The target is a DUF3152 domain-containing protein from Streptomycetaceae.

Target sequence: MERGPGTFTWAVPASGRAGRGGKLVRYGVKVEDGTGLDAATVAAEIDRVLRDDRGWTRRGVASFQHVTGPPYDMVLQIVSPATADEMCGAWGLDTGGELNCANAPDLVVNVRRWVELSDQYKGRPHDYRALIINHEAGHVLGYGHRGCPGPGKPAPALMQQIKGLDGCVANPWVNDDAGAFIDGPRIP

Starting minibinder sequence: MTIEELMRLYFEDPEFREAWKEVQKLARGPLTPEKKKREYELLEEMAERGSKELVERLMMRLWP

The predicted pose of the binder on its target:
């Protein structure tokens, strides 16, 4: 679907708060009608990523609460390509029918990226979706972009991995198995 | 910076606006060393015309 109707289905929270302590991030989830995605299924995948111990809840950095009304710290919305271009365009961003954008609290996910992924994540749909979620939550938490820390190392979640991996290995997680933050050089 | 403040700067300074458009084009695909150098130059130009903080906030809007 290239152009949806501009109407949405909001997911209803099914689980309690993810994580304990840190910055509380209140979030909503909605899916544009006609994308073929089920809002509850999308929300369950987002919840699984946000509560994973490799993500932002480790060491009490953040906690996440799915809510059904404002205030929102982030609203994750999966939209048709045309709706993404219209929303992102209103914020001065040219997404070309292909790309996601963010303007907090709005996190605009082009359905093409959710379904077709990026080149770096072909065959790894859950990993690329985890990257989108962790990357954008990181910005909500105040983290800027990171670059690759060196060849063969995991790419930080805050890296714009769609631009190329610069020798790193594609990686959607915030922390490694030992709980260390997967970092890299700070960049704009 | 609010979206309104960003749009005002964008309208009022065509050099900032054109630099931002070029940064977005570079961000659409893999970067060569030459494109990385160009991106760096554009971001510095934008920071001088606006601020480092504005540039950082703009870059956070781009895609993973």
């Amino acid at each position: 679907m290239e152009r949806g109707p501009g109407t949405f289905t909001w997911a209803v929270p099914a689980s309690g708060r993810a994580g304990r302590g840190g910055k509380l991030v209140r979030y909503g989830v909605k899916v544009e009608d006609g994308t073929g995605l089920d809002a509850a299924t999308v929300a369950a995948e987002i919840d699984r990523v946000l509560r994973d111990d490799r993500g932002w809840t480790r060491r009490g950095v953040a906690s996440f609460q799915h809510v059904t009304g404002p205030p929102y710290d982030m609203v994750l919305q999966i939209v048709s390509p045309a709706t993404a271009d219209e929303m992102c365009g209103a914020w001065g961003l040219d997404t070309g029918g292909e790309l996601n954008c963010a303007n907090a609290p709005d996190l605009v996910v082009n359905v093409r990226r959710w379904v077709e992924l990026s080149d770096q994540y072909k065959g790894r749909p859950h990993d690329y979706r985890a990257l989108i979620i962790n990357h954008e939550a990181g910005h909500v938490l105040g983290y800027g972009h990171r670059g690759c820390p060196g060849p063969g190392k995991p790419a930080p979640a805050l890296m714009q991995q769609i631009k190329g991996l610069d020798g790193c290995v594609a990686n959607p997680w915030v922390n490694d198995d030992a709980g260390a933050f997967i970092d890299g050089p700070r960049i704009p | 910076m609010t979206i309104e403040e960003l749009m005002r700067l964008y309208f009022e300074d065509p050099e900032f606006r054109e630099a931002w458009k070029e940064v977005q084009k570079l961000a659409r695909g893999p970067l060569t060393p030459e494109k990385k150098k160009r991106e760096y130059e554009l971001l510095e130009e934008m920071a001088e015309r606006g601020s480092k903080e504005l540039v950082e906030r703009l870059m956070m809007r781009l895609w993973p």

Every structure and outcome here is a computed prediction, untested by experiment.

## Candidate 1: position 62

Binder Leu62, in the C-terminal tail, only grazes target Leu93, His135, Glu136, His145 and Gln160. What does arginine in place of Leu62 do?

Result: Predicted affinity falls sharply, and the complex cannot be modelled reliably. This spot may not accommodate a long, charged side chain.

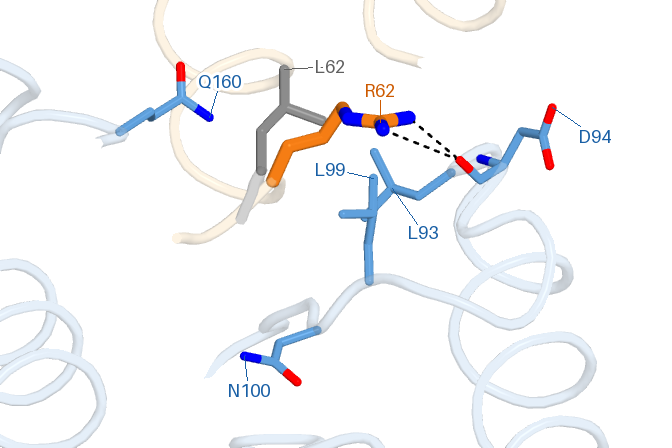
Arginine in place of binder Leu62, near target Leu93, Leu99 and Gln160, with the old side chain gray, the new one orange and target residues blue. These views use one predicted model apiece and draw its polar contacts as dashes; the text goes by what most predictions agree on, which may be fewer bonds.

## Candidate 2: position 43

Binder Leu43, in helix 3, rests against target Pro188. How does arginine in place of Leu43 fare?

Result: The edit is computed to be strongly unfavorable, leaving the binder's placement uncertain. A charged group probably suits the nonpolar proline ring less well than leucine does.

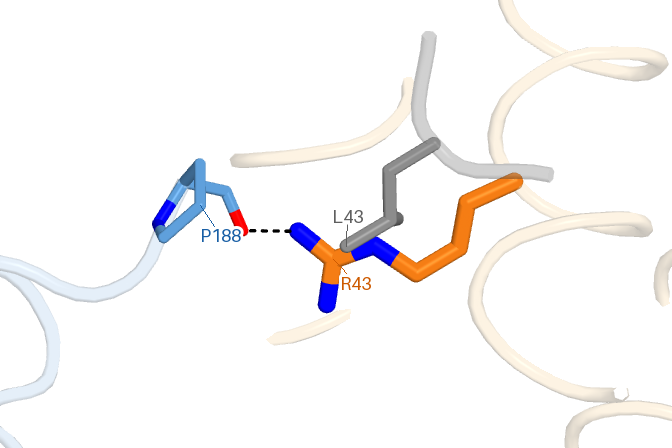
Arginine in place of binder Leu43, near target Pro188.

## Candidate 3: positions 39 and 43

In helix 3, binder Glu39 forms a salt bridge with target Lys163. What follows from lysine in place of Glu39, with isoleucine in place of Leu43 beside target Pro188?

Result: The candidate ranks far worse, with no dependable structure. The charge reversal is a likely cause, although this pair cannot separate the edits.

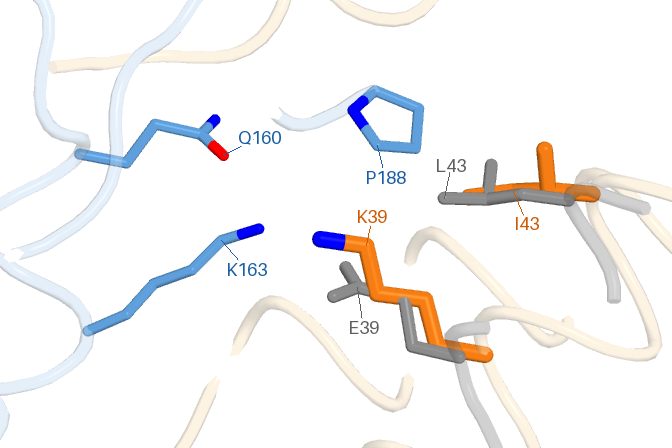
Lysine in place of binder Glu39 and isoleucine in place of Leu43, near target Lys163 and Pro188.

## Candidate 4: position 39

What about lysine in place of binder Glu39, the partner of target Lys163, on its own?

Result: Predicted affinity again falls steeply, and no clear binding arrangement emerges. This edit alone is enough, probably because it turns attraction into repulsion between lysines.

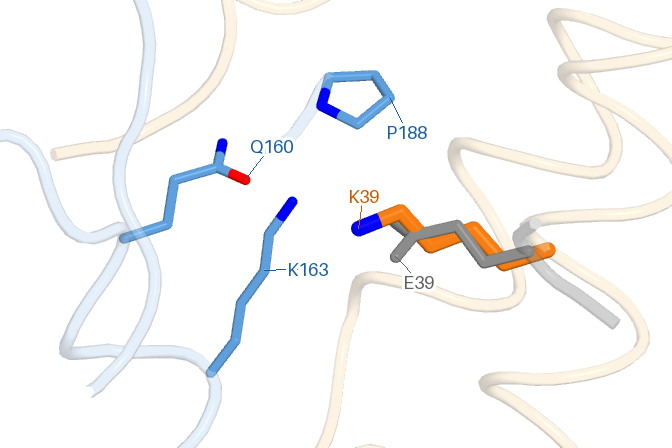
Lysine in place of binder Glu39, near target Gln160 and Lys163.

## Candidate 5: positions 39 and 60

Binder Glu39 pairs with target Lys163, while binder Met60, in helix 4, lies against target His139. What happens with glutamine in place of Glu39 and histidine in place of Met60?

Result: The pair is computed to be highly unfavorable, and its position on the target is unresolved. Neutral glutamine cannot form the salt bridge, but the more polar histidine could also contribute.

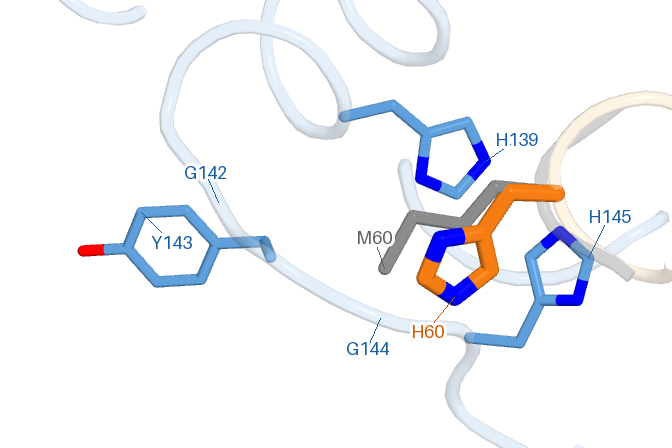
Histidine in place of binder Met60, near target His139, Tyr143 and His145.

## Candidate 6: positions 39 and 43

How do arginine in place of Glu39 and methionine in place of Leu43 affect the binder where it meets target Lys163 and Pro188?

Result: This candidate ranks much worse and yields no trustworthy complex. Every replacement of Glu39 has removed its negative charge, suggesting that the charge matters. Methionine's own effect is unknown.

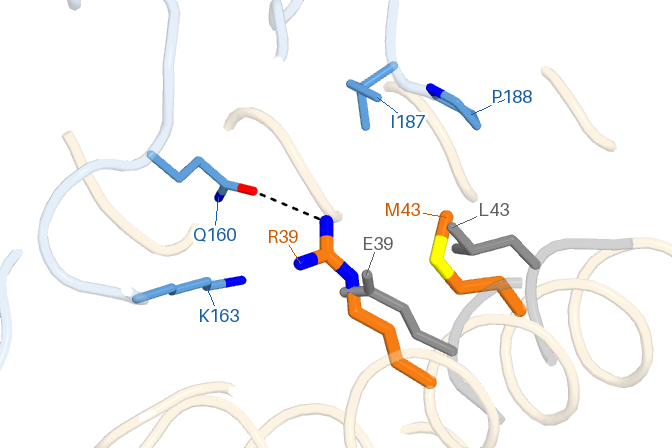
Arginine in place of binder Glu39 and methionine in place of Leu43, near target Lys163 and Pro188.

## Candidate 7: position 60

Binder Met60 contacts target His139. What does proline in place of Met60 do?

Result: Predicted affinity falls a long way, with no settled placement. Proline lacks a backbone NH and may distort the end of helix 4.

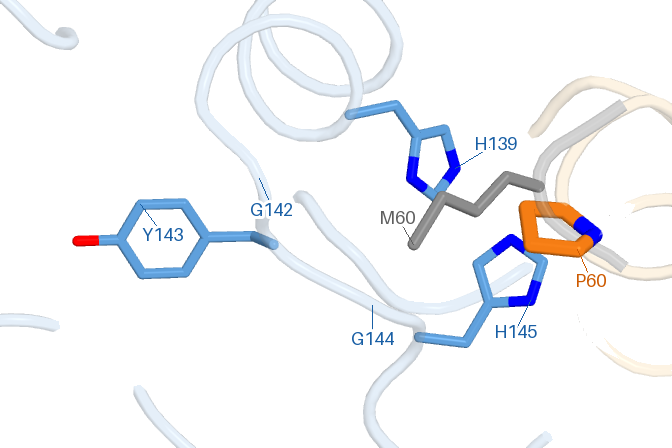
Proline in place of binder Met60, near target His139 and His145.

## Candidate 8: positions 28 and 64

Binder Arg28, in helix 2, forms a salt bridge and a hydrogen bond with target Asp94. The binder's terminal Pro64 nestles against target Leu131, Ile132 and His135, with backbone hydrogen bonds to Gln161 and Ile162. How do threonine in place of Arg28 and glutamate in place of Pro64 fare?

Result: They rank far worse, and the modelled complex is unreliable. Losing the salt bridge, adding charge beside nonpolar residues, or both could be responsible.

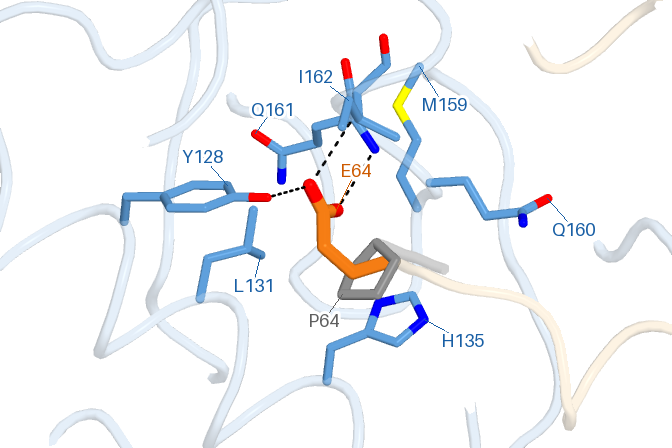
Glutamate in place of binder Pro64, near target Leu131, His135 and Ile162.

## Candidate 9: position 61

Binder Arg61, in helix 4, touches target Leu93 and Ala102 and hydrogen-bonds to Asn103 and, through its backbone, to Ala102. What follows from methionine in place of Arg61?

Result: Predicted affinity rises, and this becomes the parent sequence. Met61 loses the Asn103 bond, keeps the other contacts and reaches target Trp91. An uncharged, flexible chain probably suits this largely hydrophobic patch better.

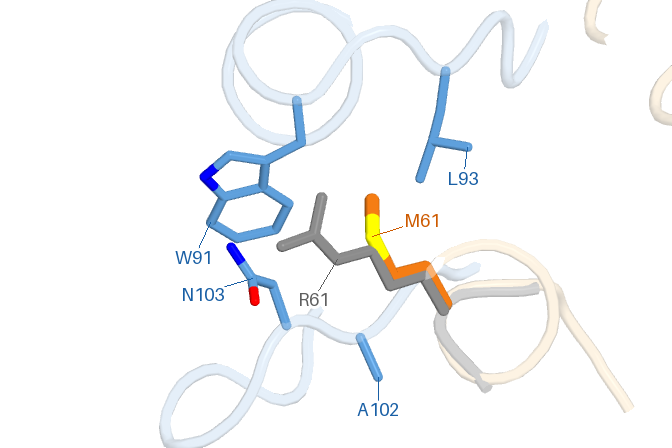
Methionine in place of binder Arg61, near target Trp91, Leu93, Ala102 and Asn103.

## Candidate 10: positions 47 and 64

Binder Ala47, in helix 3, has no lasting target contact, while Pro64 sits against target Leu131, Ile132 and His135. What do glutamate in place of Ala47 and glutamine in place of Pro64 do?

Result: The pair is computed to be favorable, and both edits join the parent sequence. Glu47 makes no steady contact either. Gln64 stays against target Leu131 and His135 and hydrogen-bonds to Glu136, but loses Ile132 and the backbone bonds to Gln161 and Ile162. Its neutral amide may suit this partly polar site, though neither edit is isolated.

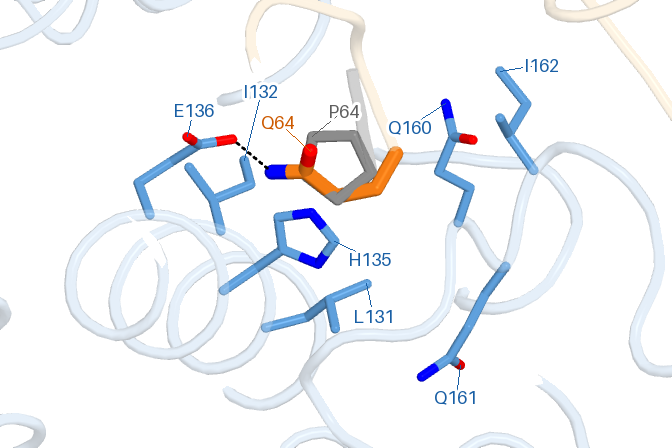
Glutamine in place of binder Pro64, near target Leu131, His135 and Glu136.

## Candidate 11: position 63

In the tail, binder Trp63 lies against target Thr95, Leu99, Asn100 and Ile162, and its backbone hydrogen-bonds to Gln160. What happens with glycine in place of Trp63?

Result: Predicted affinity is about level, so the parent sequence stays. Gly63 makes a backbone hydrogen bond with target Asn100. Binder Leu62 now reaches target Leu99 and binder Ile3 meets target Trp91, while some other contacts fade. These shifts may offset the missing ring.

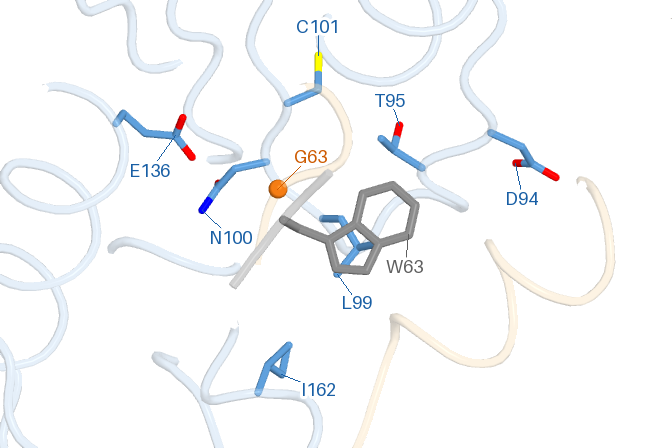
Glycine in place of binder Trp63, near target Thr95, Leu99 and Asn100.

## Candidate 12: positions 60 and 63

Binder Met60 touches target His139, and binder Trp63 covers target Leu99 and its neighbors. How does isoleucine in place of Met60 combine with glycine in place of Trp63?

Result: The candidate ranks about the same and is not carried forward. Ile60 keeps the His139 contact, and Gly63 again bonds to target Asn100. In this setting, another nonpolar side chain seems able to stand in for methionine.

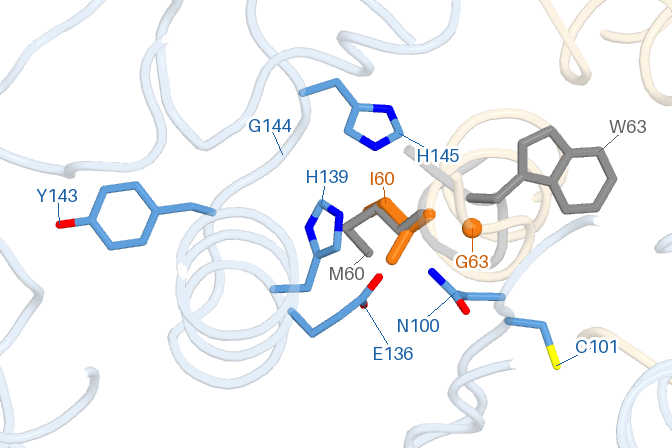
Isoleucine in place of binder Met60 and glycine in place of Trp63, near target His139 and Asn100.

## Candidate 13: positions 3, 30 and 60

Binder Ile3, in helix 1, has no steady contact, loop residue Pro30 brushes target Gln120 and Ile162 through Gly164, and Met60 meets target His139. What follows from valine in place of Ile3, glutamate in place of Pro30 and isoleucine in place of Met60?

Result: Predicted affinity falls markedly, and the parent sequence stands. Val3 makes no steady contact, Glu30 leans on target Lys163 and Gly164, and Ile60 retains His139. Binder Trp63 loses target Ile162, but the contacts do not explain so large a drop.

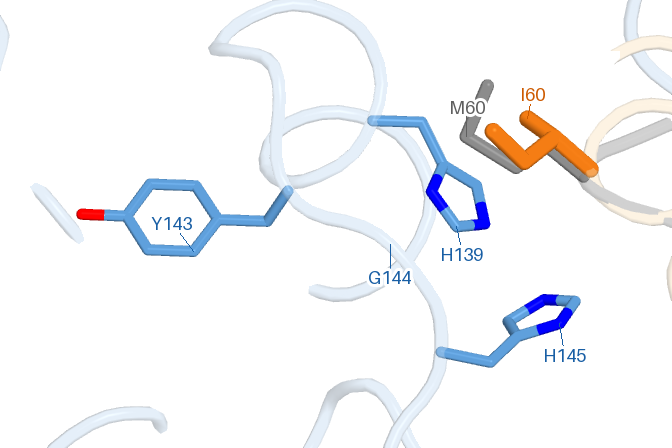
Isoleucine in place of binder Met60, near target His139 and Tyr143.

## Candidate 14: positions 3, 7 and 63

In helix 1, binder Ile3 lacks a lasting contact and Met7 skims target Trp91, while the tail's Trp63 covers target Leu99. How do valine in place of Ile3, lysine in place of Met7 and glycine in place of Trp63 fare?

Result: The candidate ranks better and becomes the parent sequence. Val3 meets target Trp91, which binder Met61 now leaves. Lys7 hydrogen-bonds to the backbone of target Ala90, and Gly63 to that of Asn100. Since glycine alone made little difference, the helix 1 edits probably contribute, perhaps by anchoring that helix.

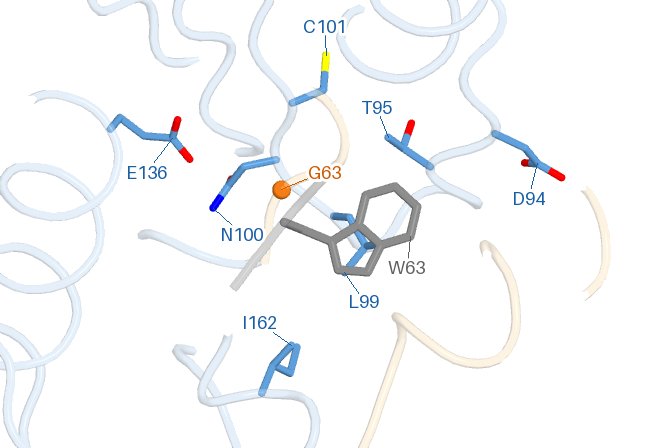
Glycine in place of binder Trp63, near target Leu99, Asn100 and Ile162.

## Candidate 15: positions 5 and 30

Binder Glu5, in helix 1, makes no steady contact, and Pro30 lightly touches the target around Lys163. What do isoleucine in place of Glu5 and glutamate in place of Pro30 do?

Result: Predicted affinity rises, and both edits are kept. Ile5 has no regular target partner. Glu30 rests against target Lys163 and Gly164 and forms a backbone hydrogen bond with Ile162, plausibly using the NH that proline lacks. Glu30 also appeared without that bond in candidate 13, so its effect may depend on context, and Ile5 may share the credit.

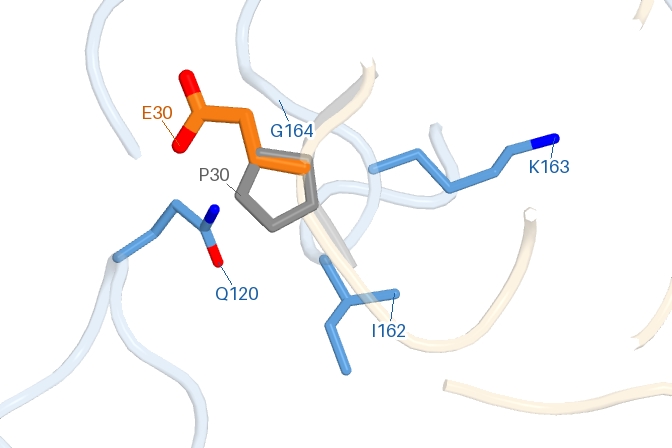
Glutamate in place of binder Pro30, near target Ile162, Lys163 and Gly164.

## What this target favors

Candidate 15 is the best design overall, with a confidently modelled interface and a predicted affinity far above the starting design's.

Final sequence: MTVEILKRLYFEDPEFREAWKEVQKLARGELTPEKKKREYELLEEMEERGSKELVERLMMMLGQ

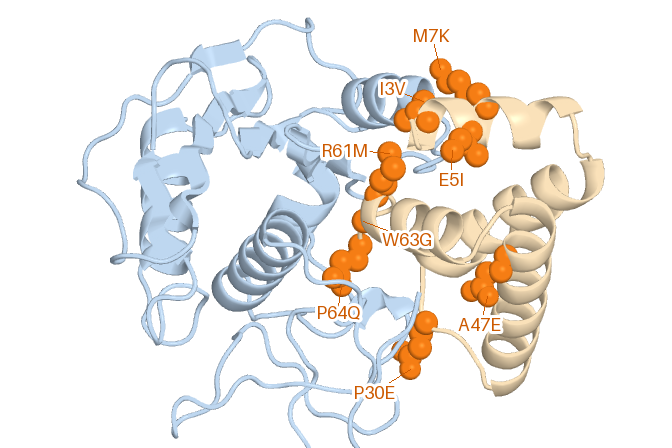
The final complex, with the target pale blue, the binder pale orange and side chains that differ from the start as orange spheres.

The predictions favor a negative charge at binder position 39, facing target Lys163. Binder Arg28 and Lys36 keep salt bridges to target Asp94 and Asp166, and binder Trp20 and Gln24 hold the loop around target Leu93, although none of these was tested alone.

Nonpolar side chains are favored at binder position 43 against target Pro188, at 60 against His139, at 61 against Leu93 and Ala102, and at 62 near Leu99. Binder position 63 needs no bulky ring, and neutral glutamine at 64 hydrogen-bonds around target His135 and Gln161. Binder Val3 and Lys7 near target Trp91 and Ala90, and binder Glu30 beside target Lys163, are favored only as parts of combinations.

On the binder, the predictions argue against arginine at 43 or 62, proline at 60 and loss of the negative charge at 39.